Side-chain replacements in a nanobody against an anti-sigma factor antagonist

The surface this nanobody covers is a largely helical, hydrophobic patch on an anti-sigma factor antagonist from Eubacteriales. Serine, threonine and aspartate lie at one edge, and a lysine at another. Both the complexes and the binding outcomes described here come from computation, not measurement.

Target sequence: MLELQTIVKGTDRMIELIGELDIATVDKFKTSVEEARQGATALILNMEKLSFVDSTGVGGLLNVIKSLKNDNIDVKIRNLSAEVYEVFDLLGLPMLLGREVFEQRE

Starting nanobody: EVQLVESGGGLVQPGGSLRLSCAASGYTFSFLFMGWYRQAPGKGREFVAAIYEGGETVYADSVKGRFTISRDNSKNTVYLQMNSLRAEDTAVYYCAALRIFSPLALYWGQGTQVTVSS

Predicted complex (target, then binder):
Amino acid sequence: MLELQTIVKGTDRMIELIGELDIATVDKFKTSVEEARQGATALILNMEKLSFVDSTGVGGLLNVIKSLKNDNIDVKIRNLSAEVYEVFDLLGLPMLLGREVFEQRE
Amino acid sequence: EVQLVESGGGLVQPGGSLRLSCAASGYTFSFLFMGWYRQAPGKGREFVAAIYEGGETVYADSVKGRFTISRDNSKNTVYLQMNSLRAEDTAVYYCAALRIFSPLALYWGQGTQVTVSS
């Protein structure tokens, strides 16, 4: 189950991810990003309440971040748990996406 | 169950080249990620290079410009072309893979020794 809440301030967007990002929820996530990115110059993915991610979720996240960067939208991931970050680090994601994408606190 | 088998390691002089291969056994597996790690004696495991399903590649700074990762999807095989080898590249090289549509748990190969020595 994934719940998504978007906060809009001018051209900034923050999407709160609550629950699980996986094969069952990745399409909902992609749809929410597509809606939120309209008119945006910056988009923050707040993952404080993200409890689980699987390989499909990682793939979806990778695709979304690449798409946002290609459109020159400043993308940040905020509040990712240490446990999930360790897995991302093992996979080389910070090197691939840029370490500046990963913030520790809002 | 996925099994990964590395090959292509060996002894080479500095400045030389080797090509590592990692074949994944199993019918019709697709991987989000296939990558190479290495471990020198007395040191921890170090990320070397990876290739993602969409063709994106990432390299550790220590190997950029010298190593090239590539993949043959028809054979479920990933390759690491290692050029301009140096003594500090000496290590056991491990292949790793992550299946799509699965939990975040890597499959690991048994490793292949690469020794760069004059």

Residues are numbered sequentially along each chain, not by an antibody scheme. Every replacement is in the binder, and each trial is compared with the parent sequence, the best design so far.

Trial 1. The replacements p.Tyr52His and p.Leu106Gly alter CDR2 and CDR3. Tyr52 touches target Leu62, Leu93 and Leu96 and hydrogen-bonds to the backbone of target Leu91, while Leu106 rests on target Leu90 and Leu91. The variant is a far poorer predicted binder, with no reliable placement on the target. Both changes remove nonpolar surface, so either could be responsible.

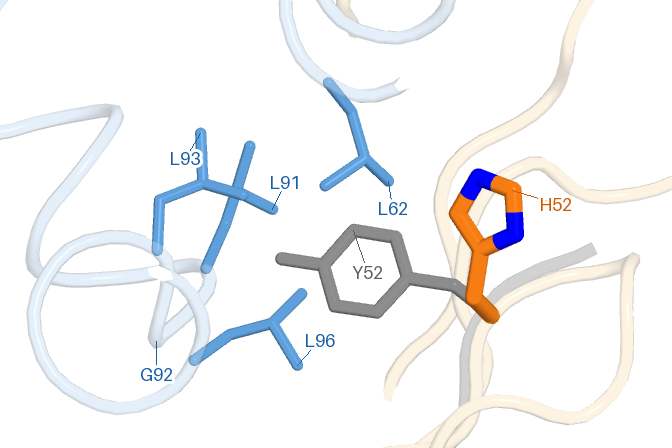
The replacement p.Tyr52His on the parent's pose near target Leu62, Leu91 and Leu93, with the old side chain gray, the new one orange and target residues blue. Here and below, any dashes link polar atoms that lie close in one sampled model; the text follows the consensus of the predictions, so the two can differ.

Trial 2. In CDR1, p.Leu32Phe enlarges a side chain lying against target Ser55, Val58 and Gly59. This ranks far worse, and the model cannot settle on a complex. The ring may be hard to accommodate with the loops as they stand.

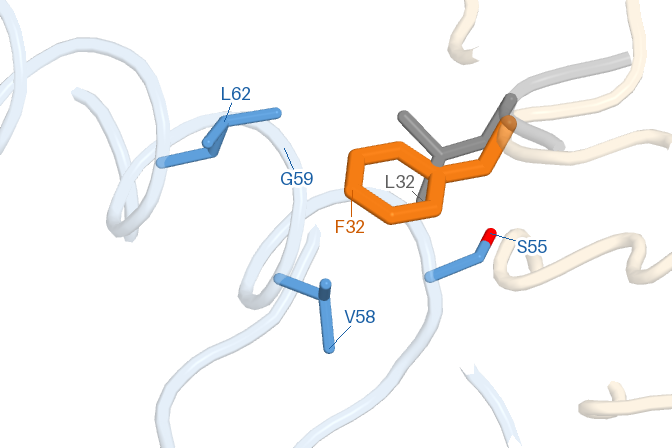
The replacement p.Leu32Phe on the parent's pose, beside target Ser55, Val58, Gly59 and Leu62.

Trial 3. Now p.Leu32Phe comes with p.Phe101Gly and p.Ser102Gly in CDR3. Phe101 touches target Ile23 and Thr56, and its backbone bonds to target Ser55 and Thr56. The backbone of Ser102 also bonds to Ser55. The trio is superior by the score and becomes the parent sequence. Phe32 reaches target Val58, Gly59 and Leu62, and the glycines keep the backbone bonds. Since Phe32 alone fared badly, one or both glycines presumably help, perhaps by giving the loop room and flexibility.

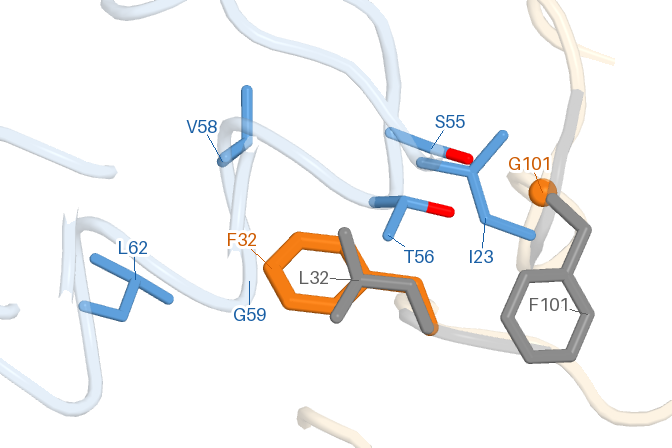
The replacements p.Leu32Phe and p.Phe101Gly among target Ile23, Ser55, Thr56, Val58, Gly59 and Leu62.

Trial 4. With p.Tyr52Val, the binder gives up a ring that now contacts target Leu93 and Leu96 and bonds to the backbone of target Leu91 and Gly92. A much poorer predicted binder results. Valine only grazes Leu96, and binder Leu104 loses target Ser55. The site probably needs tyrosine's reach and hydroxyl group.

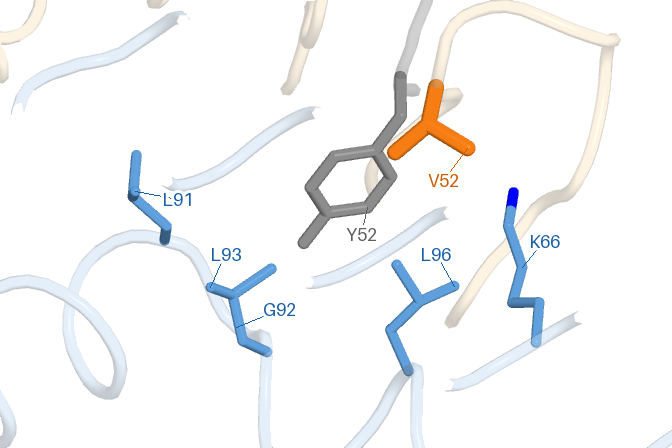
The replacement p.Tyr52Val near target Leu91, Gly92, Leu93 and Leu96.

Trial 5. The CDR3 pair p.Arg99Gln and p.Leu106Val changes an arginine whose backbone bonds to target Ser55 and a leucine spanning target Leu90 and Leu91. The design ranks worse. Gln99 keeps the bond, but Val106 reaches only Leu90, which binder Trp108 now also touches. Reduced cover of Leu91 is a plausible cause, though the two effects cannot be separated.

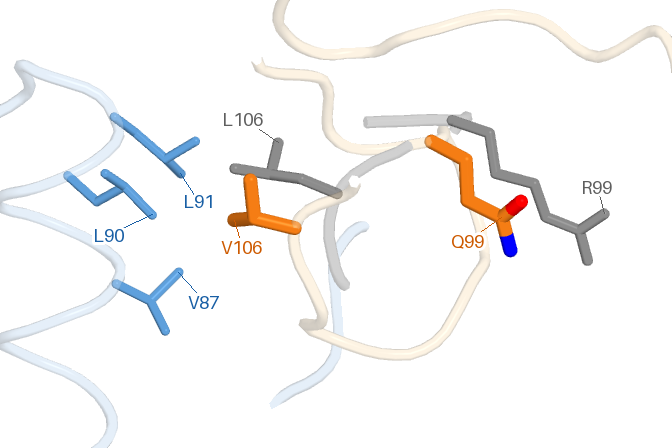
The replacements p.Leu106Val and p.Arg99Gln, with target Val87, Leu90 and Leu91.

Trial 6. At the start of CDR3, p.Leu98Ile reshapes a side chain touching target Ser55 and Leu91. It gives a better predicted binder and is carried forward. Ile98 touches only Leu91, while binder Phe32 gains target Ser55 and binder Tyr52 gains target Leu62. Branching nearer the backbone may let the neighboring loops seat more closely.

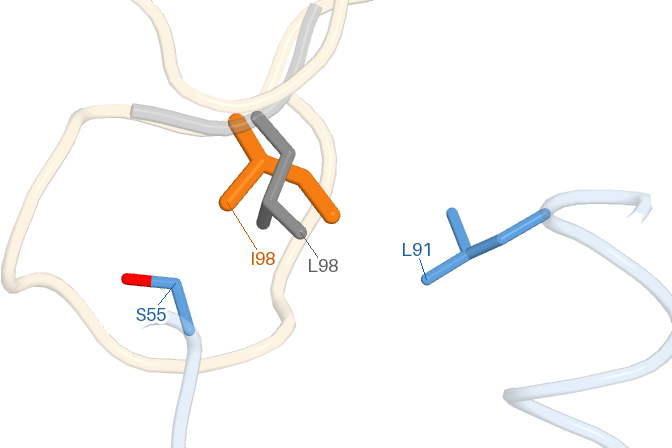
The replacement p.Leu98Ile beside target Ser55 and Leu91.

Trial 7. The CDR1 replacement p.Phe33Leu removes an aromatic ring from against target Leu91. By the score, it is greatly inferior. Leu33 still touches Leu91, and binder Glu56 loses target Leu96. These small differences do not explain so large a drop, although a ring may fill the space better.

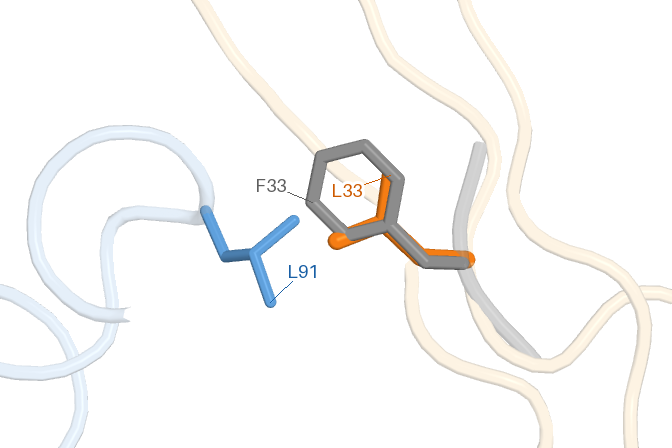
The replacement p.Phe33Leu next to target Leu91.

Trial 8. Here p.Phe32Leu accompanies p.Gly101Asn. Phe32 covers target Ser55, Val58, Gly59 and Leu62, and the Gly101 backbone bonds to Ser55. The combination ranks worse. Asn101 adds a hydrogen bond to target Thr56, but Leu32 keeps only Ser55 and Val58. Binder Tyr52 trades target Leu62 for a bond to the Gly92 backbone, and binder Leu104 loses target Val53. Extra hydrogen bonds evidently do not guarantee a gain.

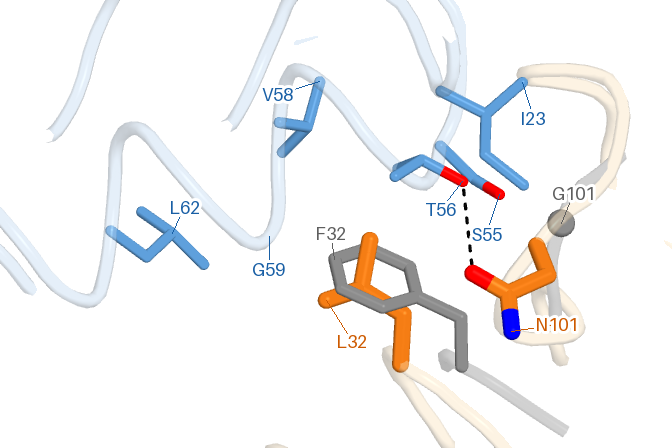
The replacements p.Phe32Leu and p.Gly101Asn near target Ser55, Thr56, Val58, Gly59 and Leu62.

Trial 9. The replacements p.Val58Ile and p.Ile98Val add a carbon in CDR2 and remove one in CDR3. Binder Val58 sits on target Met95 and Leu96, and Ile98 on target Leu91. Together they make a poorer predicted binder. Ile58 gains target Gly92 as binder Phe47 loses it, Val98 scarcely reaches target Ser55 and Leu91, and binder Tyr52 loses target Leu62. Crowding at one site or a gap at the other could account for this.

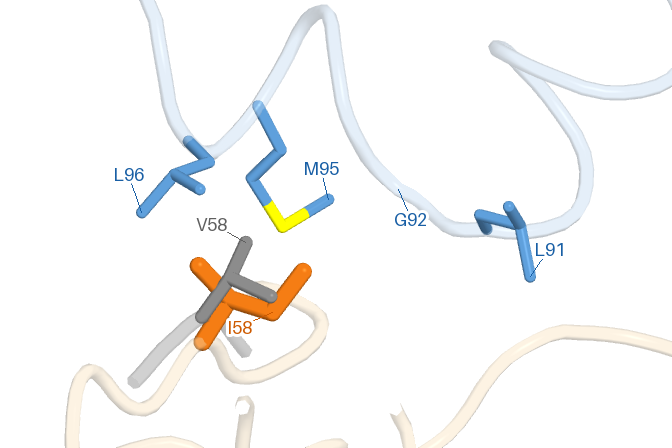
The replacement p.Val58Ile beside target Leu91, Gly92, Met95 and Leu96.

Trial 10. Larger side chains arrive with p.Phe33Tyr, p.Tyr52Trp and p.Val58Met. The old residues together cover target Leu62, Leu91, Leu93, Met95 and Leu96. The variant ranks far worse. Tyr33 keeps Leu91, but Trp52 touches only Leu62 and lacks tyrosine's bond to the Leu91 backbone. Met58 retains only Leu96, which binder Glu56 loses. The added bulk seems to disrupt the fit.

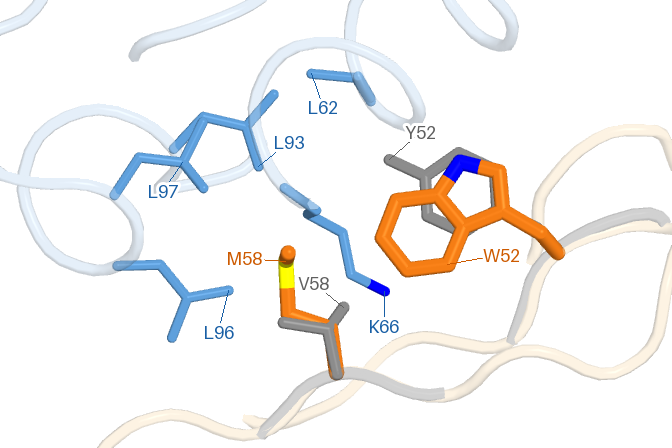
The replacements p.Tyr52Trp and p.Val58Met near target Leu62, Leu93 and Leu96, with the old binder laid onto the new pose.

Trial 11. This trial combines p.Phe33Met, p.Gly102Thr and p.Leu106Phe. Phe33 touches target Leu91, Leu106 touches Leu90 and Leu91, and the Gly102 backbone bonds to target Ser55. The result is far inferior by the score, and its position on the target is uncertain. Losing the ring at 33, stiffening the loop or crowding Leu90 could each contribute.

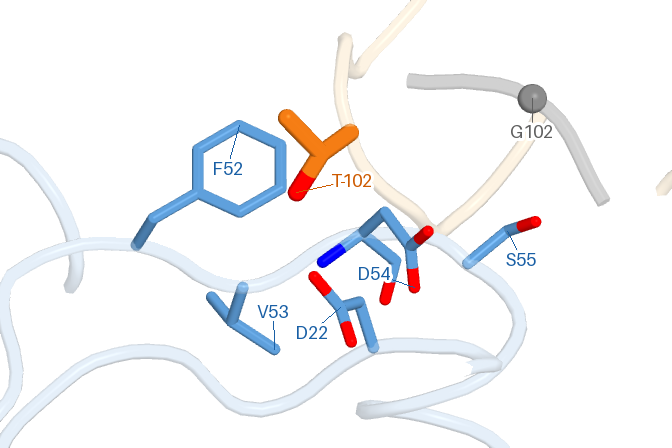
The replacement p.Gly102Thr on the parent's pose, near target Asp22, Val53, Asp54 and Ser55.

Trial 12. The replacement p.Phe32Leu is now paired with p.Arg99Pro. Phe32 lies across target Ser55, Val58, Gly59 and Leu62, while Arg99 bonds to Ser55 through its backbone. This pair ranks better and becomes the parent sequence. Pro99 preserves the bond, and binder Gly101 regains one to target Thr56. Leu32 touches only Ser55 and Val58, binder Tyr52 loses target Leu62, and binder Leu104 loses target Val53 and Ser55. Proline may hold CDR3 in a suitable shape, though it is never tested alone.

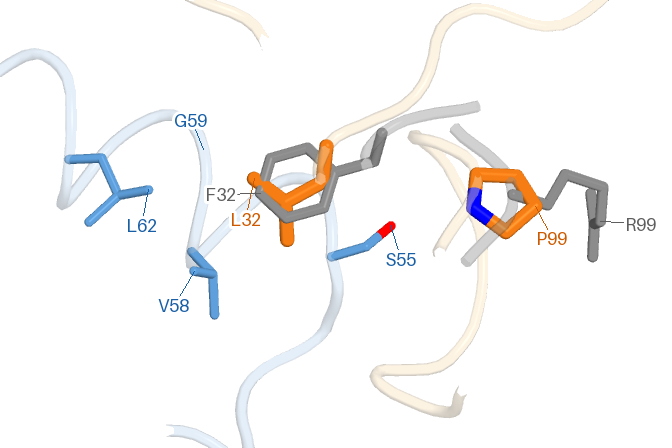
The replacements p.Phe32Leu and p.Arg99Pro beside target Ser55, Val58, Gly59 and Leu62.

Trial 13. In CDR2, p.Glu56Arg reverses the charge of a residue that forms a salt bridge with target Lys66 and touches target Leu96. The variant is a far poorer predicted binder. Arg56 keeps Leu96 and binder Tyr52 regains target Leu62, but two positive charges now sit close together. Exchanging attraction for repulsion is the likely cause.

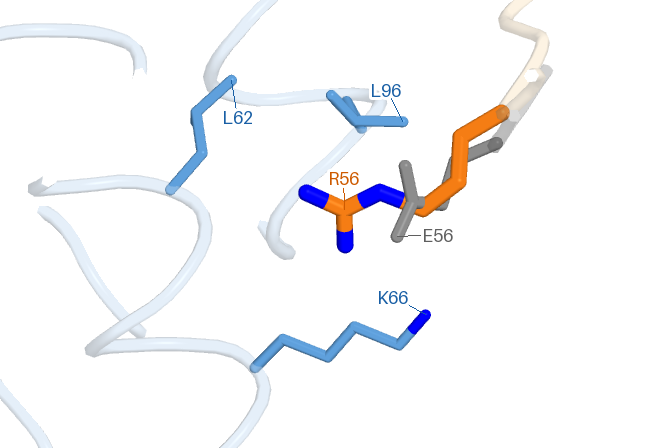
The replacement p.Glu56Arg with target Leu62, Lys66 and Leu96.

Trial 14. The replacements p.Tyr52Trp and p.Val58Lys both fall in CDR2. Tyr52 bonds to the backbone of target Leu91 and Gly92 and touches Leu93 and Leu96, while binder Val58 meets target Met95 and Leu96. The design ranks far worse and yields no trustworthy complex. Tryptophan cannot supply the hydroxyl, and lysine would bring charge to a nonpolar spot, so either may be at fault.

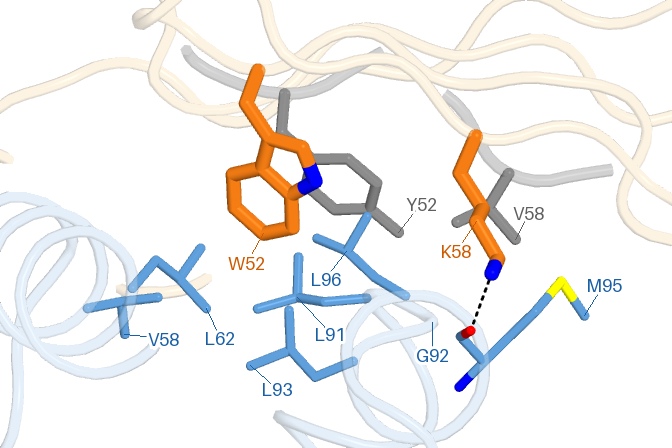
The replacements p.Tyr52Trp and p.Val58Lys near target Leu91, Gly92, Leu93, Met95 and Leu96.

Trial 15. All three loops change with p.Leu32Val, p.Tyr52Phe and p.Leu104Tyr. Leu32 touches target Ser55 and Val58, Leu104 touches target Val58 and Val87, and Tyr52 makes its bonds to the target backbone. The score marks the variant as greatly inferior, with no dependable binding geometry. The missing hydroxyl at 52, shorter reach at 32 and extra bulk at 104 are all possible reasons.

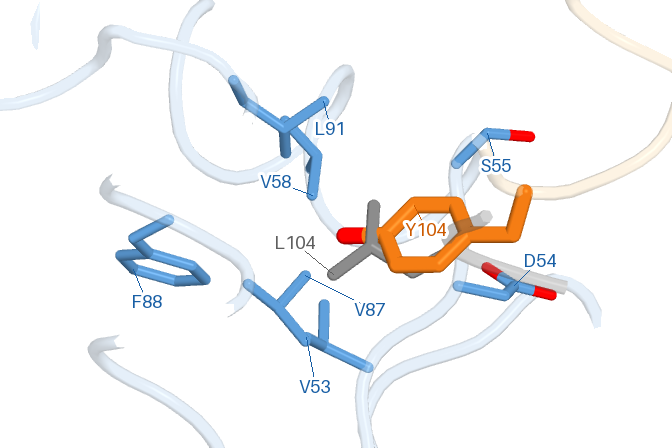
The replacement p.Leu104Tyr among target Val53, Val58, Val87, Phe88 and Leu91.

Trial 16. The replacement p.Gly101Phe restores the starting residue where glycine's backbone bonds to target Ser55 and Thr56. It makes a much poorer predicted binder, which the model cannot place with confidence. The starting design accommodated this ring, so the altered CDR3 probably relies on glycine's small size or backbone freedom.

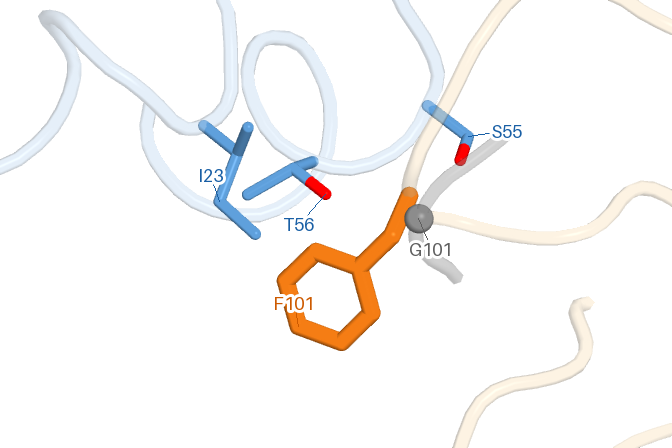
The replacement p.Gly101Phe on the parent's pose, near target Ile23, Ser55 and Thr56.

The best design overall comes from trial 12. It ranks far better than the start and has a confidently predicted interface. It carries p.Leu98Ile, p.Arg99Pro, p.Phe101Gly and p.Ser102Gly, all in CDR3, with position 32 back to leucine.

Final nanobody: EVQLVESGGGLVQPGGSLRLSCAASGYTFSFLFMGWYRQAPGKGREFVAAIYEGGETVYADSVKGRFTISRDNSKNTVYLQMNSLRAEDTAVYYCAAIPIGGPLALYWGQGTQVTVSS

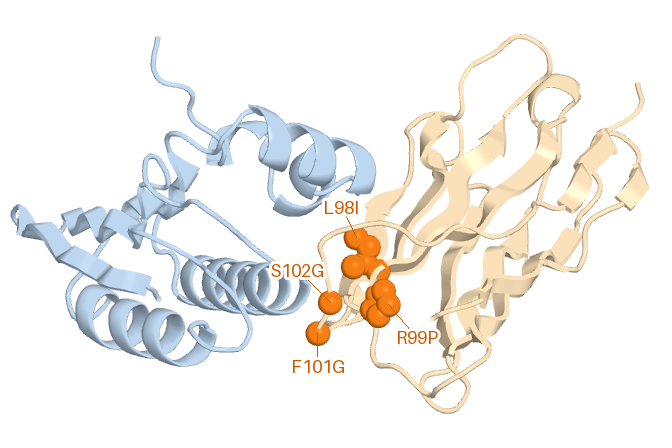
The final complex, with the target pale blue, the binder pale orange and side chains that differ from the start as orange spheres.

Against this target, the predictions favor closely fitted nonpolar cover of Leu90 and Leu91, supplied by binder Phe33, Ile98, Leu106 and framework Tyr37, which also bonds to the Leu90 backbone. Binder Phe47 and Val58 cover target Met95, while binder Leu32 and Leu104 meet target Val58. Binder position 52 favors tyrosine, which combines hydrophobic contact with bonds to the target backbone, and position 56 favors a negative charge facing target Lys66. At target Ser55 and Thr56, the favored CDR3 binds through its backbone, with proline at 99 and glycines at 101 and 102.

The predictions argue most clearly against valine at binder position 52, leucine at 33, positive charge at 56 and phenylalanine at 101 in the final loop. Changes in size at binder positions 58, 104 and 106 also fare poorly, but they are tested only in combination, so that warning is less certain.